Target, a lipopolysaccharide kinase (Kdo/WaaP) family protein from Thermovibrio guaymasensis: MKVQIEKLYSRSKTSGFKVTFEGKAPFFLKVFHHPLNFKRLLTGFFLTRPQREFKFSSVLRKKGFPVPEVVSFRLKKIWGVLPANVGCTKSVYLEGLIPLDKLLGSGDFEVYFEEAITLLARLHREGFIHRDASLSNFALYRGEVYLIDLEGIVEVFPLLPFSRFRNFLNFVNDVLKHGYKVNPEKVLELYLKEFRFPFGRKYLSSKLSALLRRREVEGFNNSA

Starting nanobody, numbered sequentially rather than by an antibody scheme: EVQLVESGGGLVQAGGSLRLSCAASGFISDSRSTYWYRQAPGKEREWVAAILSSGSTGYADSVKGRFTISRDNSKNTVYLQMNSLKPEDTAVYYCNVKQWTDTGRRLSYWGQGTQVTVSS

The two are predicted to dock like this:
């Protein structure tokens, strides 16, 4: 049985592959290869990264979120001890999926960015954040913006919005770091339309203004 | 219960124009987005255009500058104005509405499609 493996990316903590067995549809293989750096024992106390990828794919897909379908996972144990956050996930391959950080030059980037804001707001409304909220964790697939890298999804306690507000501000900061000019009034309107909170506009408007000022100062320092 | 009805398809000569309509019945959220897809015989369904809840619009490269998507909220209808039609635009065109419920689910609705045929 012939197999074709195309490496799509290789990073310090993960690598992604398109795997095709002869006569079968391709699938996406994500390999988690950075071992645990501290001795947390932890043992069944925390889900491993492959388990988290699988769990949140299932949870979010059941809610209709545009996310990849992770069909299975496998864990590796070294020396018969604790799971080391090492293993892989198998997902349905999404041919032509492109992370948004690769689309900044597109004339349609504003549309993709607005959909990502809406998607993030809806994620927050459901009591989740993405701990690595960056453009590279949103992707375009067949005209629709997807949320990817689902091991980064975290459940938050819904009574207080501040972790979700910080998650939103971190995402906007990442977009600013990529050089995209953000209209703060429009971004805030989009986010609050989908994730409403009584004091949210005043609070986020203040924080967003401070963020924009900080980016200006950092730009001056770097150019000096 | 949302139902979508596409209309406005037909036969047109190359260079001509058509306006497709996607009329929605049932509950339609302010947060809805509407997408147009098309599928030619023997090919996979491809995205054509979108109008987001914000009113922002996006287009596939193959139709940019020729097609315009718009929305009339008073009629719960989304339009696709197709100008400068080419034989390559021949396909069944499908309307897709995606919206979020108050229970946090994202629901997706499809129409039955409308045929567009562009002759040489």
């Amino acid at each position: 049985m012939k197999v074709q493996i195309e490496k799509l990316y290789s990073r310090s903590k993960t690598s992604g592959f398109k795997v095709t067995f002869e006569g079968k549809a391709p699938f996406f293989l994500k390999v988690f290869h950075h071992p645990l750096n501290f001795k947390r024992l932890l043992t069944g106390f925390f889900l491993t990264r492959p388990q988290r990828e699988f769990k949140f794919s299932s949870v979010l897909r059941k809610k209709g979120f545009p996310v990849p379908e992770v069909v299975s996972f496998r864990l590796k144990k070294i020396w018969g001890v604790l799971p080391a956050n090492v293993g892989c996930t198998k997902s349905v391959y999404l041919e032509g999926l492109i992370p948004l950080d690769k689309l900044l030059g597109s004339g349609d980037f504003e549309v993709y960015f607005e959909e990502a804001i809406t998607l993030l707001a809806r994620l927050h409304r459901e009591g989740f954040i993405h701990r690595d909220a960056s453009l590279s964790n949103f992707a375009l697939y067949r005209g629709e913006v997807y949320l990817i890298d689902l091991e980064g999804i975290v459940e938050v306690f819904p009574l207080l919005p501040f972790s979700r507000f910080r998650n939103f501000l971190n995402f906007v900061n990442d977009v600013l770091k990529h050089g995209y000019k953000v209209n703060p009034e429009k971004v805030l309107e989009l986010y609050l339309k989908e994730f409403r909170f009584p004091f949210g506009r005043k609070y986020l408007s203040s924080k967003l203004s401070a963020l924009l000022r900080r980016r200006e100062v950092e730009g001056f320092n770097n150019s000096a | 219960e949302v139902q979508l009805v596409e209309s406005g398809g037909g036969l047109v000569q190359a260079g001509g124009s058509l306006r497709l309509s996607c009329a929605a019945s049932g509950f339609i959220s302010d947060s809805r987005s509407t997408y147009w897809y098309r599928q030619a015989p023997g090919k996979e369904r491809e995205w054509v255009a979108a109008i987001l809840s914000s009113g922002s619009t996006g287009y596939a490269d193959s139709v940019k500058g020729r097609f315009t998507i718009s929305r009339d909220n008073s009629k719960n209808t989304v339009y696709l104005q197709m100008n400068s039609l080419k034989p390559e635009d021949t396909a069944v065109y499908y309307c897709n509405v995606k919206q979020w419920t108050d229970t946090g689910r994202r629901l997706s609705y499809w129409g039955q499609g409308t045929q567009v045929t562009v002759s040489s």

The site was largely helical. The target's F65, V111 and L119 offered nonpolar surface among charged residues, including D108, E114, E115, R122, R125 and E126, with loops at K63–P66 and R142–G143 alongside. Nothing was assayed: all structures and effects on binding were computed. Each variant was compared with the template, the best design up to that point.

## Variant 1: D30N and S56E

For D30N with S56E, predicted binding was far lower, and no reliable pose emerged. In CDR1, D30 had only grazed the target's K193, whereas S56 in CDR2 had hydrogen-bonded to its E114. A glutamate there may have been repelled by E114, although the substitutions were not separated.

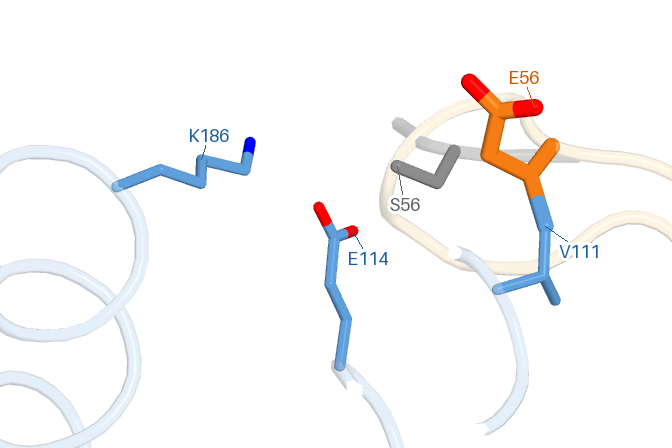
S56E near the target's V111, E114 and K186, with the old side chain gray, the new one orange and target residues blue. Here and below, any dashes link polar atoms that lie close in one sampled model; only those that persist from model to model count as bonds in the text.

## Variant 2: W100Q

W100Q was predicted to impair binding severely, leaving the pose uncertain. This CDR3 tryptophan had lain against the target's F65, L119 and R122, a surface that a smaller, polar glutamine presumably could not cover.

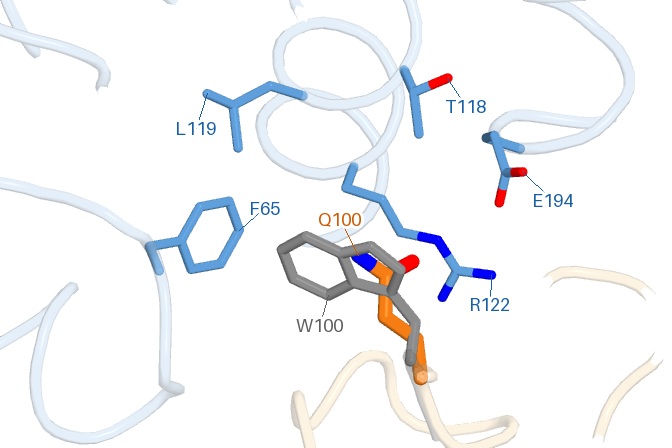
W100Q laid onto the earlier pose, with the target's F65, L119 and R122.

## Variant 3: S53K and R106T

With S53K and R106T, the binder was predicted to underperform the template greatly and could not be placed confidently. In CDR3, R106 had formed salt bridges with the target's E115 and E144, packed against G64 and P66, and bonded backbone to backbone with K63. Threonine lacks that reach and charge, while lysine at CDR2 position 53 may have been repelled by the target's nearby K193.

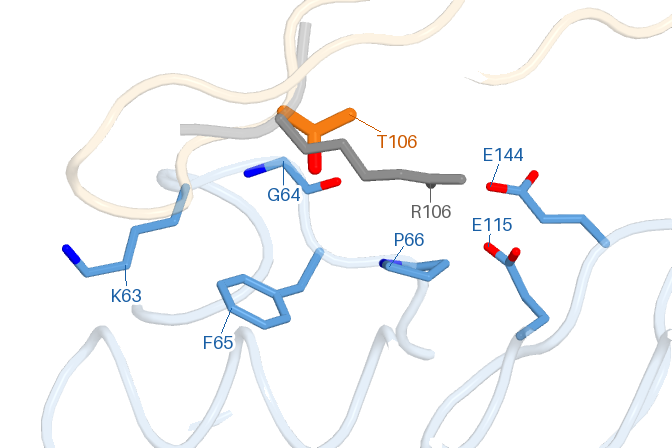
R106T laid onto the earlier pose, with the target's K63, P66, E115 and E144.

## Variant 4: D30A and Y35F

D30A with Y35F made the modelled binder inferior to the template. A30 made no stable contact, while F35 in CDR1 packed against the target's E144. The pose shifted and the binder's S31 lost its hydrogen bond to the target's E194, but neither substitution could be singled out.

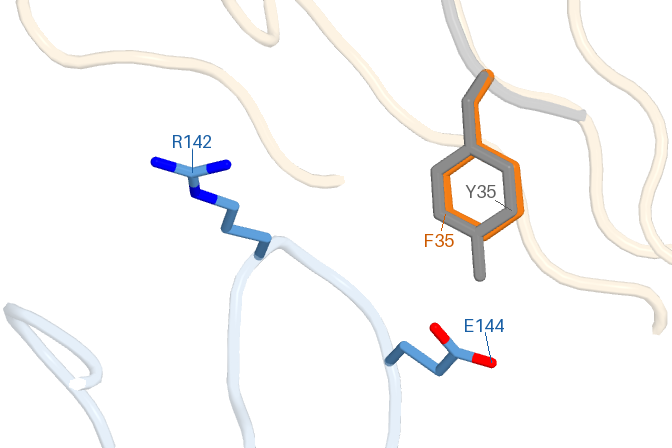
Y35F near the target's R142 and E144, with the old binder laid onto the new pose.

## Variant 5: S31K and W100R

For S31K with W100R, computed binding was far lower, without a dependable pose. The variant replaced both the serine that bonded to the target's E194 and the tryptophan. Arginine beside the target's R122 would pair like charges, and variant 2 suggested that losing the ring could suffice.

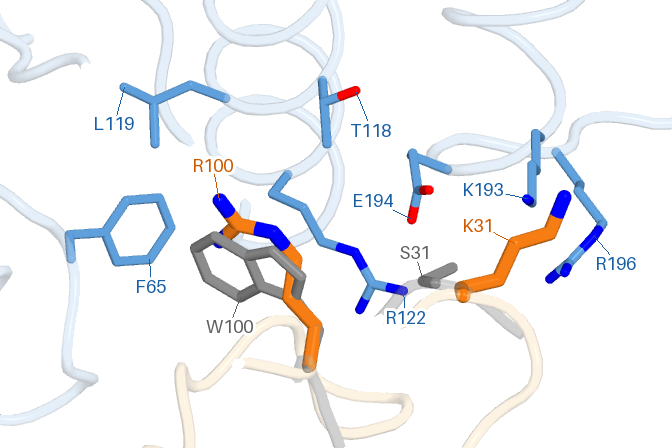
W100R and S31K laid onto the earlier pose, with the target's F65, R122 and E194.

## Variant 6: G104N

G104N was predicted to improve binding, and this variant became the template. The CDR3 glycine had barely reached the target. Asparagine, whose amide both donates and accepts hydrogen bonds, bonded to the target's E126 and to the side chain and backbone of R122, and packed against R125. Backbone hydrogen bonds also appeared from the binder's Y59, D102 and T103 to the target's D108, R125 and K63, respectively.

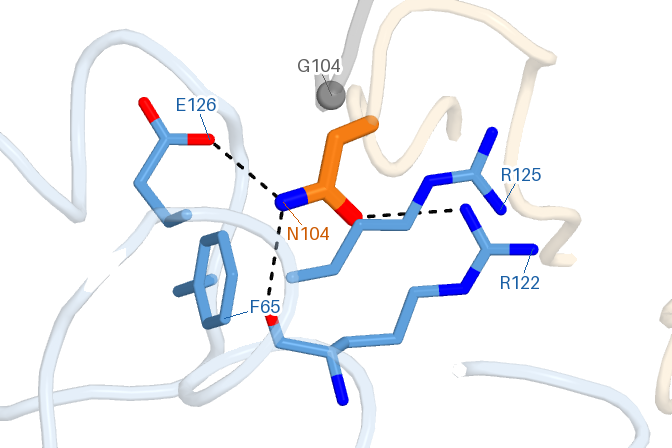
G104N with the target's F65, R122, R125 and E126.

## Variant 7: S31W

With S31W, the binder was predicted to underperform the template. Tryptophan traded the serine's hydrogen bond to the target's E194 for packing against K193, and the binder's Y59 lost its bond to D108. A bulky ring apparently suited this charged edge poorly.

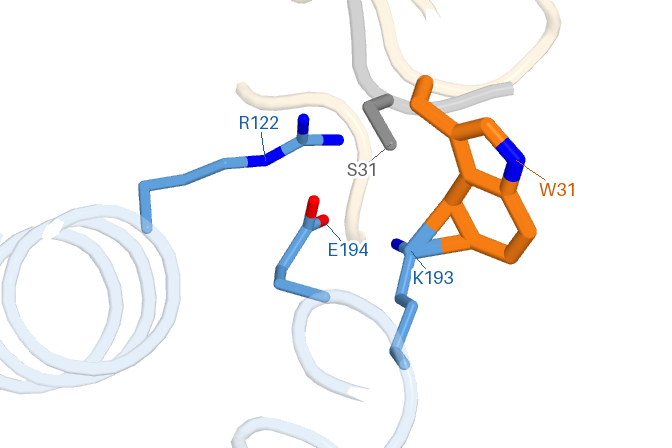
S31W with the target's R122, K193 and E194.

## Variant 8: T101S and T103A

T101S with T103A left the binder inferior in predicted binding. A103 kept the backbone hydrogen bond to the target's K63, but S101 lost that to R122, and the binder's Y59 again released D108. The branched threonines may have helped to shape CDR3.

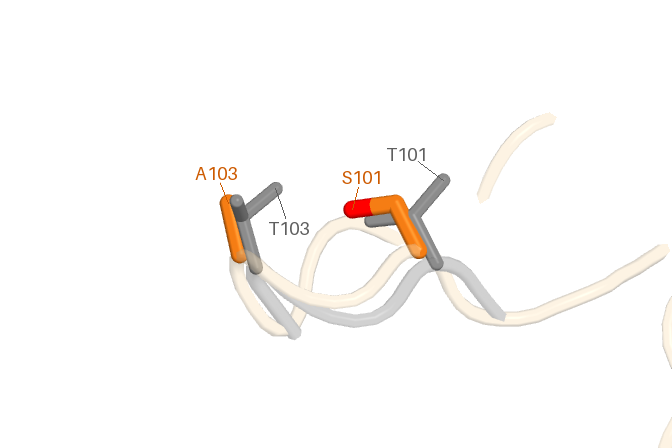
T101S and T103A, with no target residue close enough to be drawn.

## Variant 9: D30N and T57A

For D30N with T57A, predicted binding was higher, and both were carried into the template. The local contacts did not explain this: N30 lost a backbone hydrogen bond to the target's K193, and CDR2 position 57 still only brushed D108 and V111. Elsewhere, the binder's S53 gained hydrogen bonds to E115 and its Y35 packed against G143, although its K98 lost a salt bridge with E144 and its W100 lost contact with L119. The result made S56E the likelier cause of the decline in variant 1.

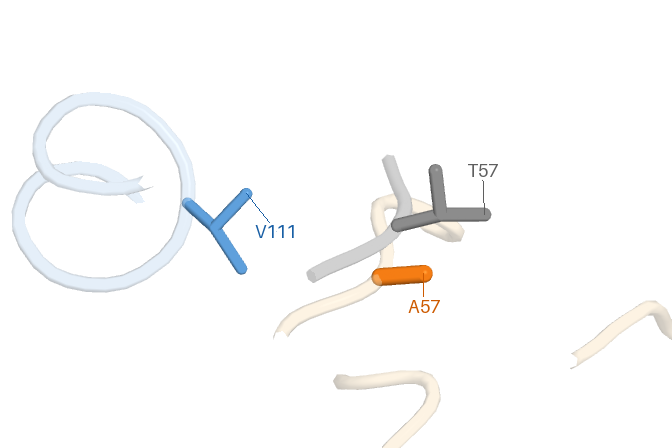
T57A beside the target's V111.

## Variant 10: N104F

N104F was expected to impair binding. Phenylalanine packed against the target's E126 but could not reproduce the amide's hydrogen bonds. The backbone bonds from the binder's Y59, D102 and T103 also disappeared.

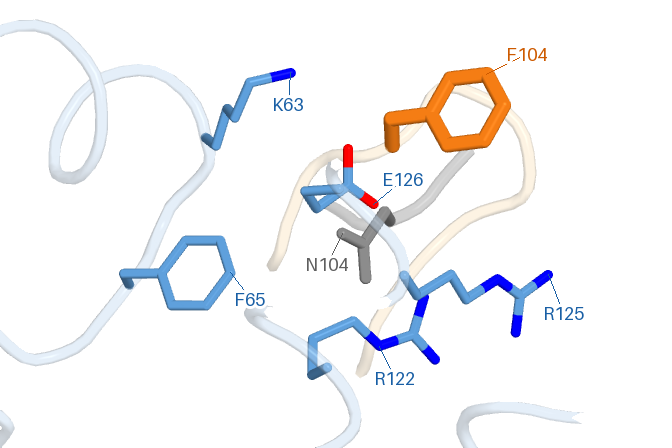
N104F with the target's F65, R122, R125 and E126.

## Variant 11: Y35N and S56M

With Y35N and S56M, the binder was predicted to fall far short of the template, and its pose shifted. N35 gave up the ring's packing against the target's G143 and E144. M56 exchanged contact with V111 and a hydrogen bond to E114 for packing against D108 and Y112. Either loss could have mattered.

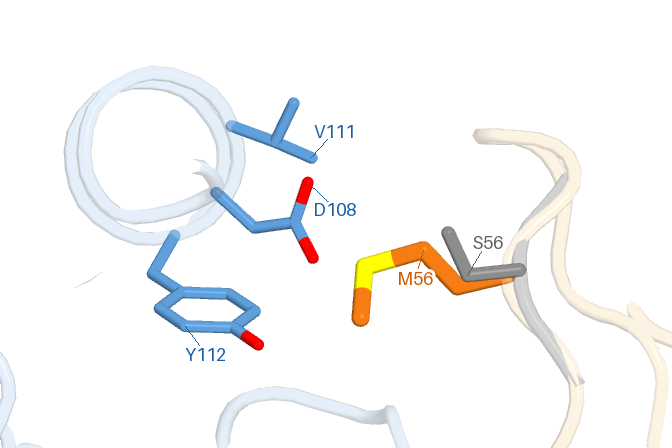
S56M near the target's D108, V111 and Y112, with the old binder laid onto the new pose.

## Variant 12: T103D and N104G

T103D with N104G left the modelled binder on par with the template, which was retained. The asparagine's hydrogen bonds vanished, and D103 lost the backbone bond to the target's K63, only grazing E126. The binder's D102, however, exchanged its backbone bond to R125 for a salt bridge, which may have compensated.

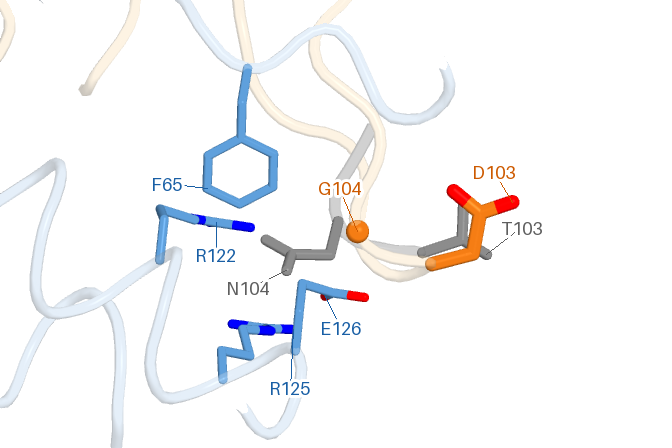
N104G and T103D with the target's R122, R125 and E126.

## Variant 13: Y35F and Y59R

For Y35F with Y59R, predicted binding was steady, and neither was adopted. F35 packed against the target's G143 and E144 as tyrosine had, suggesting that the hydroxyl was dispensable here. In CDR2, R59 kept the backbone bond to the target's D108 and added a salt bridge, without evident net benefit.

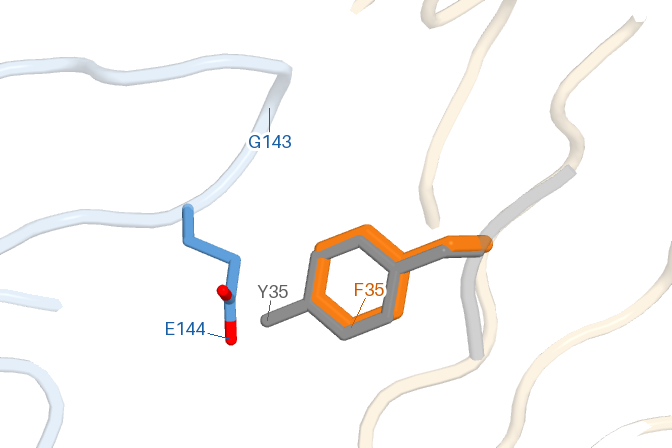
Y35F with the target's G143 and E144.

## Variant 14: S53Y and G58Y

S53Y with G58Y was predicted to impair binding severely. Y53 abandoned the hydrogen bonds to the target's E115, bonding instead to T118 and packing against L190. Y58 packed against V111, Y112 and G143, but the binder's S54 and Y37 lost their bonds to E114 and R142. The added bulk seemed to prevent CDR2 from seating closely.

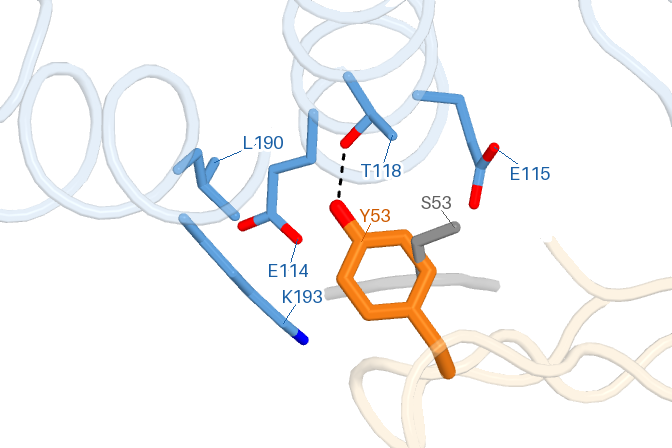
S53Y with the target's E114, E115, T118 and L190.

## Variant 15: G58H

With G58H alone, the binder was predicted to underperform the template. Where glycine had scarcely met the target, histidine packed against its Y112 and G143. The pose shifted, and the binder's Y37 lost its bond to the backbone of R142. Despite new polar contacts with the target's E144, there appeared to be little room for a ring.

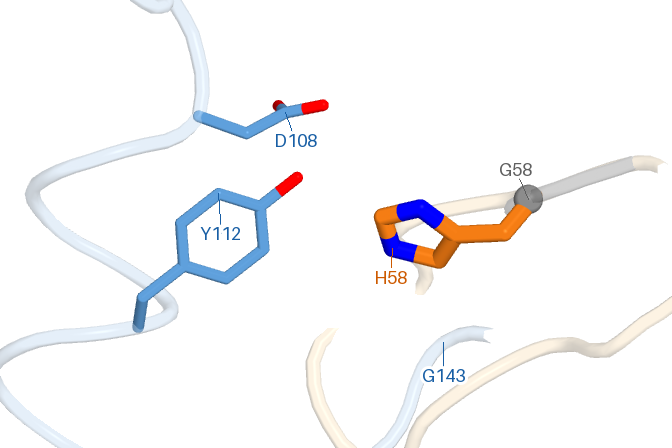
G58H near the target's D108, Y112 and G143, with the old binder laid onto the new pose.

## Variant 16: N104S

N104S made the binder inferior in computed binding. Serine still hydrogen-bonded to the target's E126 but seemed too short to engage R122 as well. As with phenylalanine, the backbone bonds from the binder's Y59, D102 and T103 were lost.

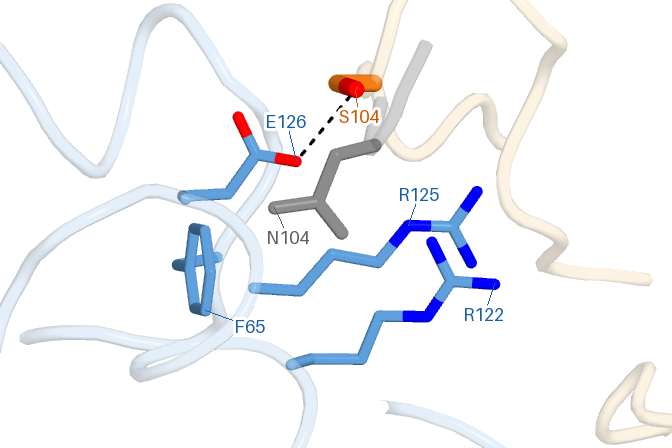
N104S with the target's F65, R122, R125 and E126.

## Requirements of the site

The best design combined D30N, T57A and G104N, and was predicted to bind far better than the starting nanobody, with a confidently modelled interface.

Final sequence: EVQLVESGGGLVQAGGSLRLSCAASGFISNSRSTYWYRQAPGKEREWVAAILSSGSAGYADSVKGRFTISRDNSKNTVYLQMNSLKPEDTAVYYCNVKQWTDTNRRLSYWGQGTQVTVSS

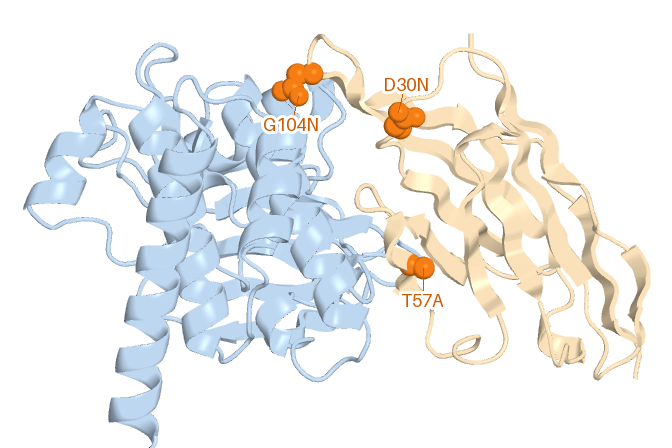
The final complex, with the target pale blue, the binder pale orange and the changed side chains as orange spheres.

In CDR3, the predictions favored tryptophan at binder position 100, against the target's F65 and R122, and asparagine at 104, bridging R122 and E126. Glycine at 104 kept pace in a variant that also carried D103. Paired substitutions gave more tentative support to R106, reaching the target's E144, and to threonines at 101 and 103.

In CDR2, they favored small residues: serines at 53, 54 and 56 to hydrogen-bond with the target's E114 and E115, and glycine at 58. An aromatic ring at binder position 35 appeared to suit the target's G143 and E144, while N30 and A57 were supported only as a pair.

The predictions argued against replacing the binder's W100 with a polar or charged residue, against rings at 31, 58 or 104 and, less certainly, against larger side chains at 53 and 56. New packing generally did not make up for the hydrogen bonds it displaced.